The target is a helix-turn-helix domain-containing protein from Burkholderiaceae, possibly just one domain of it. The site spans several helices and the loops between them, mixing hydrophobic and charged side chains with exposed backbone.

Target sequence: MALEPEQAVGEVLRSLRRRKGLPQEALAHAADMERNYVSLIELGRHSPSVRVIWKICAALEVTPSAFLAAAEARLGEHAKRTSASD

Starting binder, a nanobody: QVQLQESGGGLVQAGGSLRLSCKASGIVSNLGHMTWYRQAPGKERELVALISRTGWTKTVDSVKGRFTISRDNVQNTVYLEMNNLKPEDTAVYYCNAMDARTLEEYWGQGTQVTVSS

The two are predicted to dock like this:
């Protein structure tokens, strides 16, 4: 039931990528990584390293601090919904 | 706070050319990618082209080879050079940007492009 940190990171990545109009392929090329790897991160099936997070943020042209703050906010929102329904 | 202002739209015959501009003003130092979208009546807004702060570009297949995006980081202006225009390019064209530090999105009011056959 709890949202894991890697799931929150994946949701933020997908949200920002889609808001900027970038296909997964375009983001992957800009970040110098495989599209399948981007897909696994977005689905929360892979926990990216700090170095990978920096590469993703450079490709998205957002700061890592803004990216991670958005992930933290998603974890907080999910925790509130889970507590309220319990 | 950022304001985006599009200009350069108008009426043009098929095969013609237009150059759209999008000037960003306000606190613009943290803008990353800037993007052109368009929306035809009764259709969803769609991506046309984007350009990164460092000059990398992406253009959708339907306009590839006809439209070129560029930016002038000194003037804080993004351009869309549209050549060999077709009636299906008729739409309101919108400029979009995001602040890299706050993730706040900004949109212009749009500029009408009408391509007659």
């Amino acid at each position: 039931m709890a949202l894991e940190p890697e799931q929150a990171v994946g949701e933020v990545l997908r949200s920002l990528r889609r808001r900027k109009g970038l296909p997964q392929e375009a983001l992957a090329h800009a970040a110098d990584m495989e599209r399948n790897y981007v897909s696994l991160i977005e689905l929360g099936r892979h926990s990216p390293s700090v170095r990978v997070i920096w590469k993703i943020c450079a490709a998205l042209e957002v700061t890592p601090s803004a990216f991670l703050a958005a992930a933290e906010a998603r974890l907080g929102e999910h925790a509130k919904r889970t507590s309220a329904s319990d | 706070q950022v304001q985006l202002q599009e200009s350069g739209g108008g009426l043009v015959q098929a095969g013609g050319s237009l150059r759209l501009s999008c000037k960003a003003s306000g606190i613009v130092s943290n803008l990353g990618h800037m993007t052109w979208y368009r929306q035809a009546p009764g259709k969803e807004r769609e991506l046309v082209a984007l350009i990164s702060r460092t000059g990398w570009t992406k253009t959708v297949d339907s306009v590839k080879g006809r439209f070129t995006i560029s930016r002038d980081n000194v003037q804080n202006t993004v351009y869309l050079e549209m050549n060999n225009l077709k009636p299906e390019d008729t739409a309101v064209y919108y400029c979009n940007a995001m602040d890299a530090r706050t993730l706040e999105e900004y949109w212009g009011q749009g500029t009408q492009v009408t391509v007659s056959s």

Residues are numbered sequentially along each chain, not by an antibody scheme. Every effect rests on a computed assessment of a predicted interface, so neither structures nor outcomes are measured. Each trial mutates the template, the best binder so far, and is compared with it.

Q: Binder Leu103, in CDR3, rests against target Leu16, Val62 and Ala66, and its backbone hydrogen-bonds to target Arg19. What does Leu103Phe do?

A: It is predicted to be harmless, and the template stays. Phenylalanine keeps the same contacts, so this hydrophobic patch seems to have room for a ring.

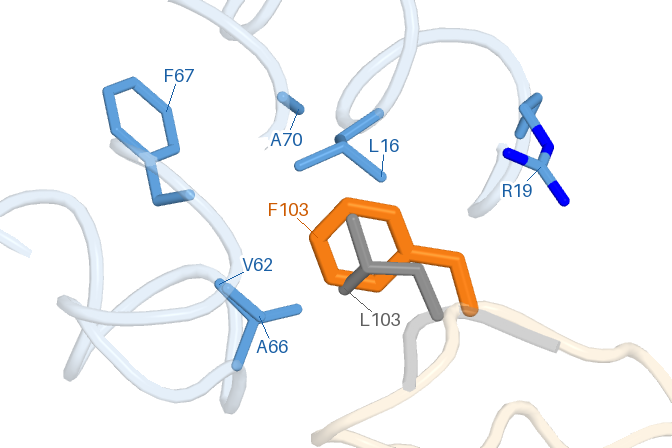
Leu103Phe near target Leu16, Val62 and Ala66, with the old side chain gray, the new one orange and target residues blue. Throughout, dashed lines are the polar contacts of just the one model drawn; only those that persist from model to model count as bonds in the text.

Q: Binder His33 (CDR1) hydrogen-bonds to target Leu60 and Glu61, while binder Leu50 (CDR2) touches target Leu22. What if His33Asn and Leu50Met join Leu103Ile at the hydrophobic patch?

A: The set is predicted to be very harmful. No reliable binding pose emerges, and the blame cannot be divided.

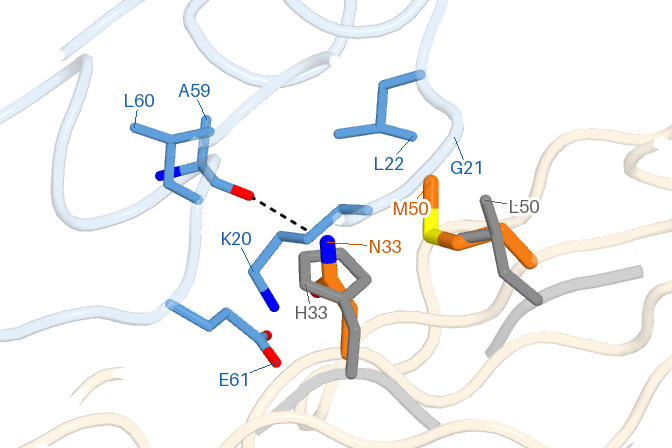
His33Asn and Leu50Met near target Leu22, Leu60 and Glu61.

Q: What about His33Arg, beside target Glu61, with Arg101Tyr, at a CDR3 position that grazes target Thr63 and Ala66?

A: This pair is also predicted to be very harmful, leaving the placement uncertain. Arginine may be too long to replace histidine's close contacts, but neither mutation is tested alone.

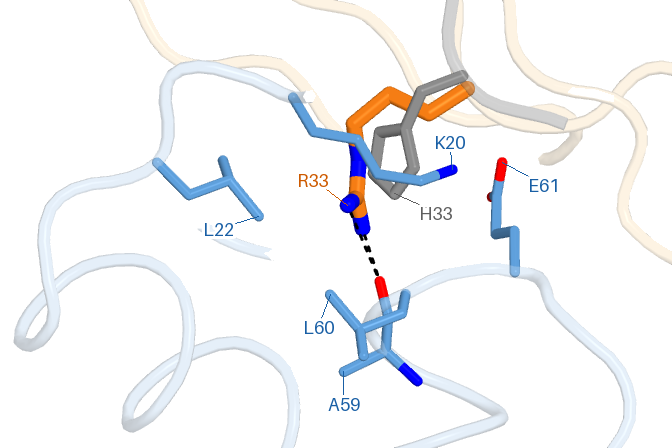
His33Arg near target Lys20, Leu60 and Glu61.

Q: The backbone of binder Arg53 (CDR2) hydrogen-bonds to target Glu61. How does Arg53Lys fare with Leu103Lys at the hydrophobic patch?

A: The prediction is a very harmful change, with no dependable pose. A charge against target Leu16 and Val62 is a plausible cause, though Arg53Lys may contribute.

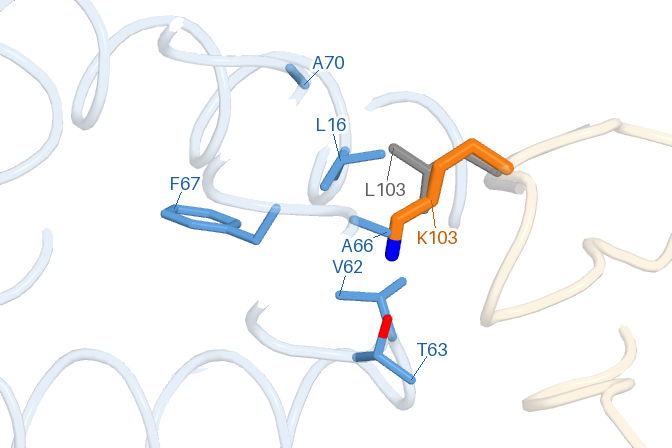
Leu103Lys, overlaid on the earlier pose, near target Leu16, Val62 and Ala66.

Q: Binder Ala100 touches target Val62 and pairs backbone to backbone with target Thr63. What follows from Ala100His, Arg101His and Leu103Asp, all along this stretch of CDR3?

A: Together they are predicted to be very harmful, and the model cannot settle on a complex. Crowding at 100 or a buried charge at 103 could be responsible.

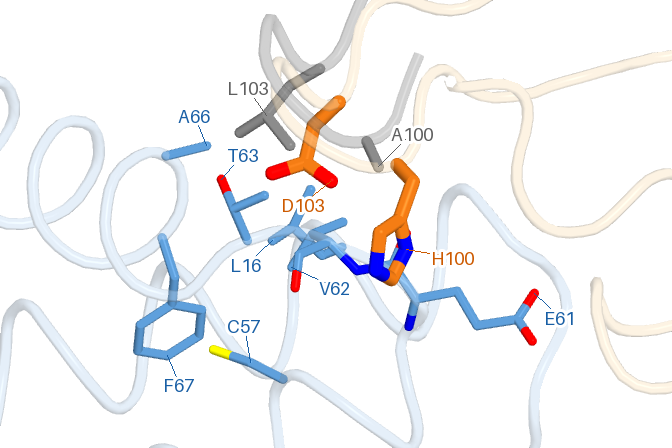
Leu103Asp and Ala100His, overlaid on the earlier pose, near target Leu16, Val62 and Thr63.

Q: Binder Leu50 lies against target Leu22. What does Leu50Ile do?

A: It is predicted to be helpful and enters the template. Isoleucine still meets target Leu22, while binder Leu47 loses touch with target Gly21. The branched shape may fit better, but the contacts do not explain the gain.

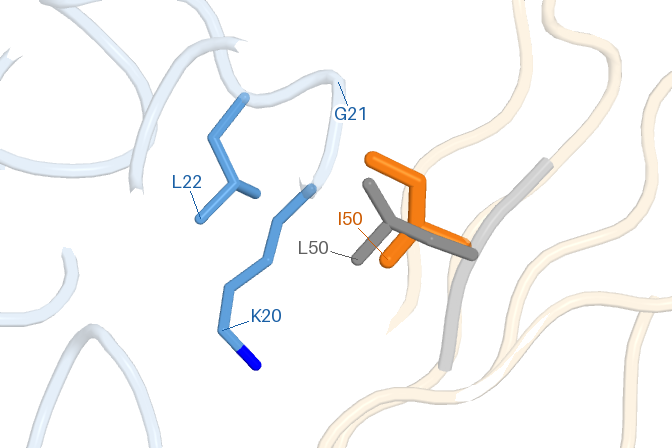
Leu50Ile near target Lys20, Gly21 and Leu22.

Q: In CDR2, binder Thr57 has no steady partner and Lys58 touches target Pro23. What comes of Thr57Ile with Lys58Tyr?

A: The pair is predicted to be harmless and is not kept. Tyrosine reaches target Ala26 as well as Pro23, but binder His33 loses a hydrogen bond to target Glu61, perhaps offsetting that.

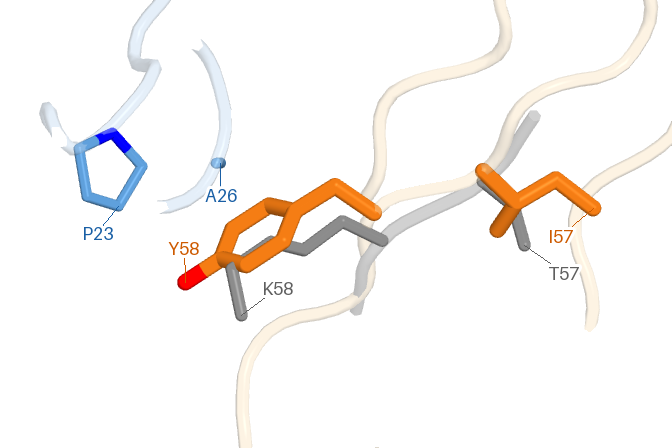
Lys58Tyr and Thr57Ile near target Pro23 and Ala26.

Q: In CDR3, binder Glu104 makes no lasting contact and Glu105 forms a salt bridge with target Arg19. How do Glu104Ile and Glu105Asp fare?

A: They are predicted to be helpful, and both join the template. Aspartate keeps the bridge, and isoleucine finds no steady partner. The shorter acid may hold the bridge more firmly, but either mutation could supply the gain.

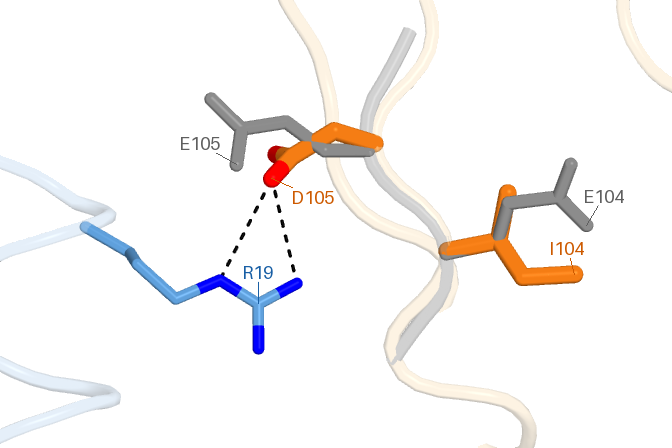
Glu105Asp and Glu104Ile near target Arg19.

Q: Binder His33 now hydrogen-bonds to target Lys20, Leu60 and Glu61. Binder Thr54 brushes target Glu61, and binder Arg101 meets target Thr63. What about His33Tyr, Thr54Ser and Arg101Met?

A: This combination is predicted to be harmful. Tyrosine reaches target Leu22 and the Ala59 backbone but gives up histidine's side-chain bonds, while methionine only skims target Thr63 and Ala66. Either loss may matter.

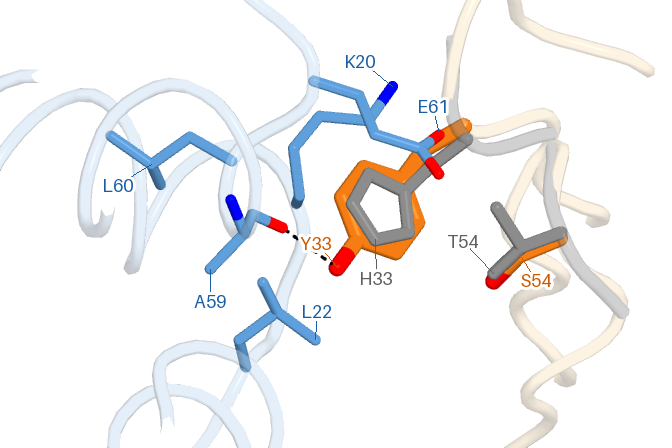
His33Tyr and Thr54Ser near target Lys20, Leu60 and Glu61.

Q: Binder Asp105 pairs with target Arg19. What happens with Asp105Leu?

A: On its own, it is predicted to be harmful. Leucine still touches the arginine but cannot form a salt bridge, suggesting that the negative charge matters.

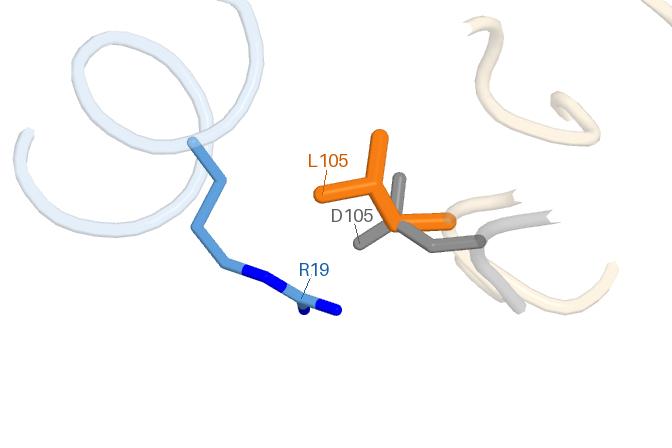
Asp105Leu near target Arg19.

Q: Binder Ala100 sits against target Val62, with backbone hydrogen bonds to target Thr63. What does Ala100Ile do?

A: It is predicted to be very harmful. Isoleucine keeps those bonds and adds contact with target Glu61 and Thr63, yet binder His33 loses its bond to target Lys20 and binder Ile50 leaves target Gly21. The extra bulk probably nudges the binder out of place.

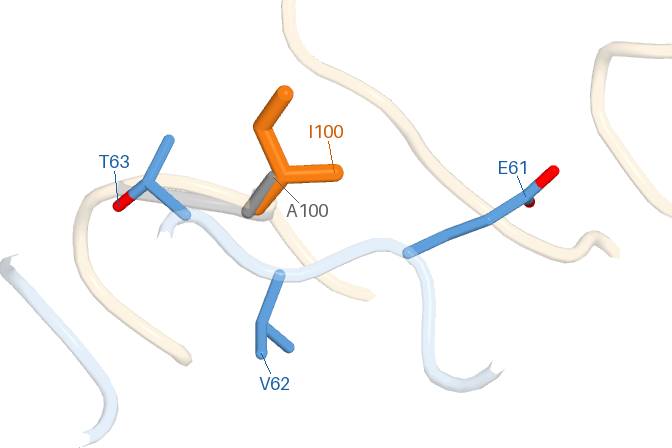
Ala100Ile near target Glu61, Val62 and Thr63.

Q: Binder Ser29 (CDR1) has no steady partner, and binder Lys58 touches target Pro23. What about Ser29Ala with Lys58Tyr?

A: The result is predicted to be harmless, and the template stands. Tyrosine meets only target Pro23. Binder Tyr37 gains a bond to the target Arg19 backbone as binder His33 loses one to target Glu61, possibly an even trade.

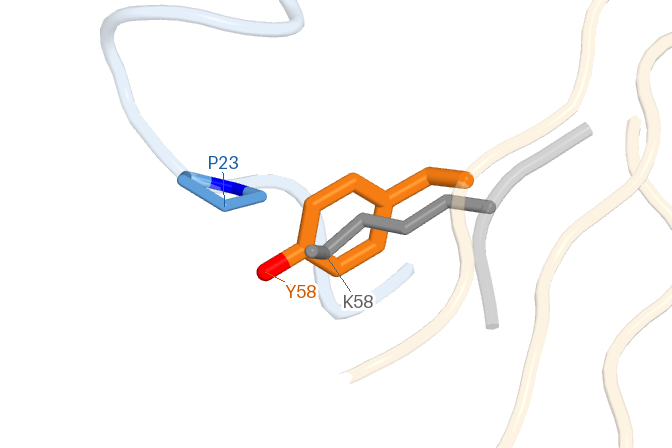
Lys58Tyr near target Pro23.

Q: Binder Val28 (CDR1) and Thr57 lack steady contacts. How do Val28Thr and Thr57Ile fare with Lys58Tyr, beside target Pro23?

A: The trio is predicted to be helpful and becomes part of the template. Tyrosine now spans target Leu22, Pro23 and Ala26, and binder His33 shifts its backbone partner from target Leu60 to Ala59. Broader packing may help, but Lys58Tyr brought no gain in earlier combinations, so it cannot take sole credit.

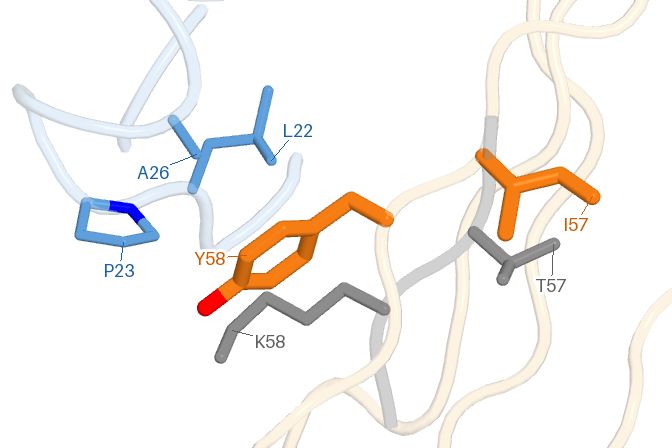
Lys58Tyr and Thr57Ile near target Leu22, Pro23 and Ala26.

Q: Binder Leu103 now rests on target Val62 and Ala66. What does Leu103Arg do?

A: It is predicted to be very harmful, with no trustworthy pose. This single mutation supports the inference that the patch rejects a charged side chain, especially a positive one near target Arg19.

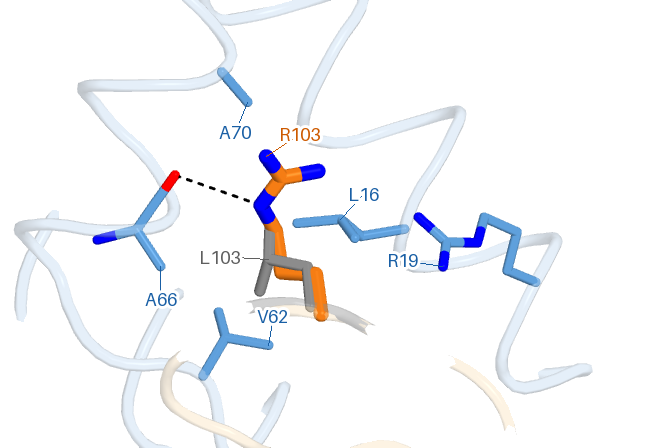
Leu103Arg near target Arg19, Val62 and Ala66.

Q: Binder Thr54 grazes target Glu61, and binder Tyr58 covers target Leu22, Pro23 and Ala26. What comes of Thr54Ile with Tyr58Phe?

A: The two are predicted to be very harmful. Phenylalanine misses target Leu22, and binder Tyr37 loses hold of target Lys20. Each mutation removes a hydroxyl, and either could unsettle the fit.

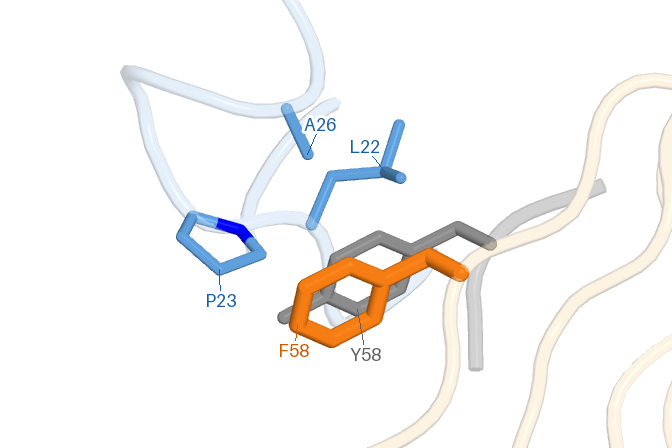
Tyr58Phe near target Leu22, Pro23 and Ala26.

Q: Binder His33 contacts target Lys20 and Ala59 through Glu61, while binder Asn30 and Ile57 have no steady partners. What about Asn30Ser, His33Gln and Ile57Lys?

A: A harmful effect is predicted. Glutamine reproduces histidine's contacts, and only binder Met98's contact with target Lys20 disappears, which leaves the drop largely unexplained.

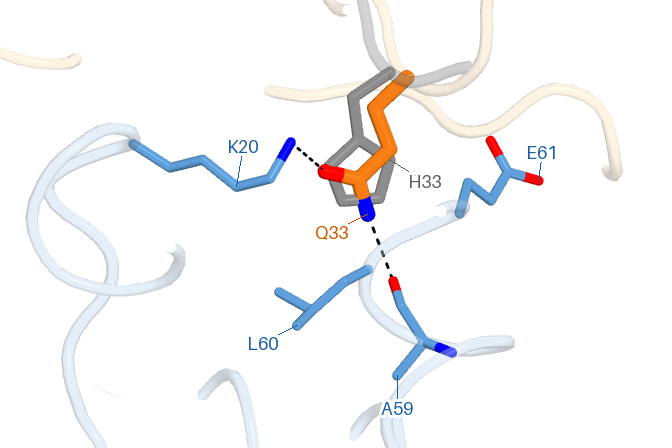
His33Gln near target Lys20, Ala59, Leu60 and Glu61.

Q: Binder Ile50 and Trp56 both touch target Leu22, Trp56 also reaches target Ala30, and binder Arg53 lies along target Glu61. How do Ile50Met, Arg53His and Trp56Tyr fare?

A: They are predicted to be very harmful. Methionine retains target Leu22 but tyrosine loses it, and histidine keeps only the backbone bond to target Glu61. Thinner packing at both places is a likely reason.

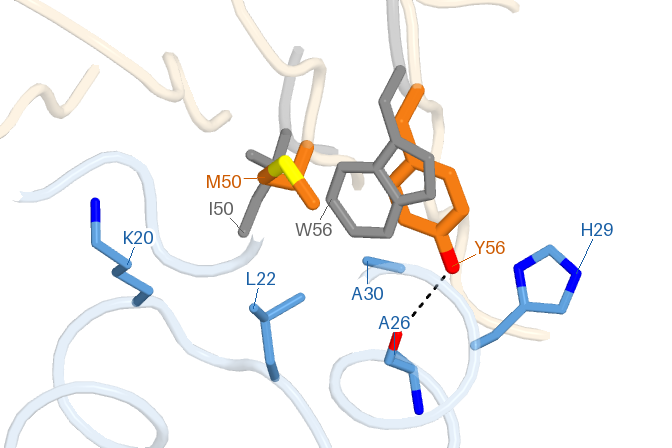
Trp56Tyr and Ile50Met near target Leu22, Ala26 and Ala30.

Q: Binder Tyr58 covers target Leu22, Pro23 and Ala26, binder Met98 (CDR3) meets target Leu16 and Lys20, and binder Arg101 skims target Thr63. What follows from Tyr58Met, Met98Leu and Arg101Gln?

A: The prediction is very harmful. Glutamine settles against target Thr63, but Met58 keeps only target Pro23, Leu98 makes just glancing contacts, and binder Tyr37 loses its bonds to the target backbone. These losses probably add up.

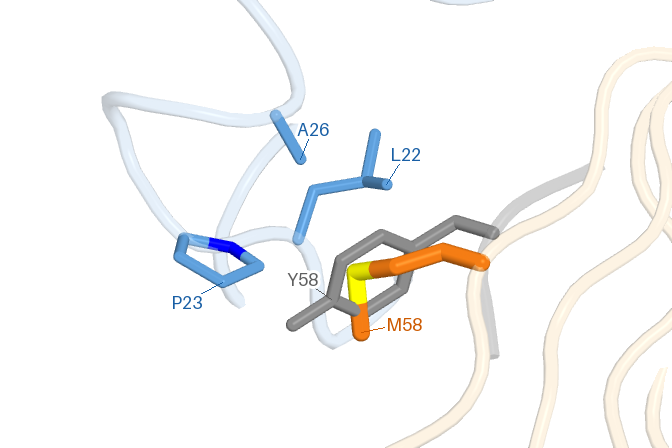
Tyr58Met near target Leu22, Pro23 and Ala26.

The best design carries Val28Thr, Leu50Ile, Thr57Ile, Lys58Tyr, Glu104Ile and Glu105Asp. It is predicted to be far better than the start, with a confidently modelled interface.

Final sequence: QVQLQESGGGLVQAGGSLRLSCKASGITSNLGHMTWYRQAPGKERELVAIISRTGWIYTVDSVKGRFTISRDNVQNTVYLEMNNLKPEDTAVYYCNAMDARTLIDYWGQGTQVTVSS

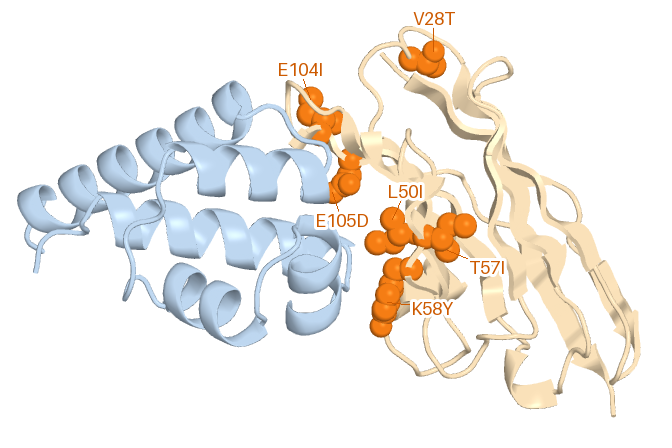
The final complex, with the target pale blue, the binder pale orange and side chains that differ from the start as orange spheres.

The predictions favor hydrophobic cover for target Leu22, Pro23, Ala26 and Ala30, supplied by binder Ile50, Trp56 and Tyr58. In CDR3 they favor small alanine at 100 beside target Val62 and Thr63, leucine or phenylalanine at 103, and an acid at 105 facing target Arg19. Binder His33 links target Lys20 with the stretch from Ala59 to Glu61, supported by binder Tyr37 and Met98 around target Lys20 and binder Arg53 along target Glu61. These are worth keeping, although none was mutated alone. The predictions argue most clearly against bulk at 100, arginine (and probably any charge) at 103, and losing the salt bridge at 105.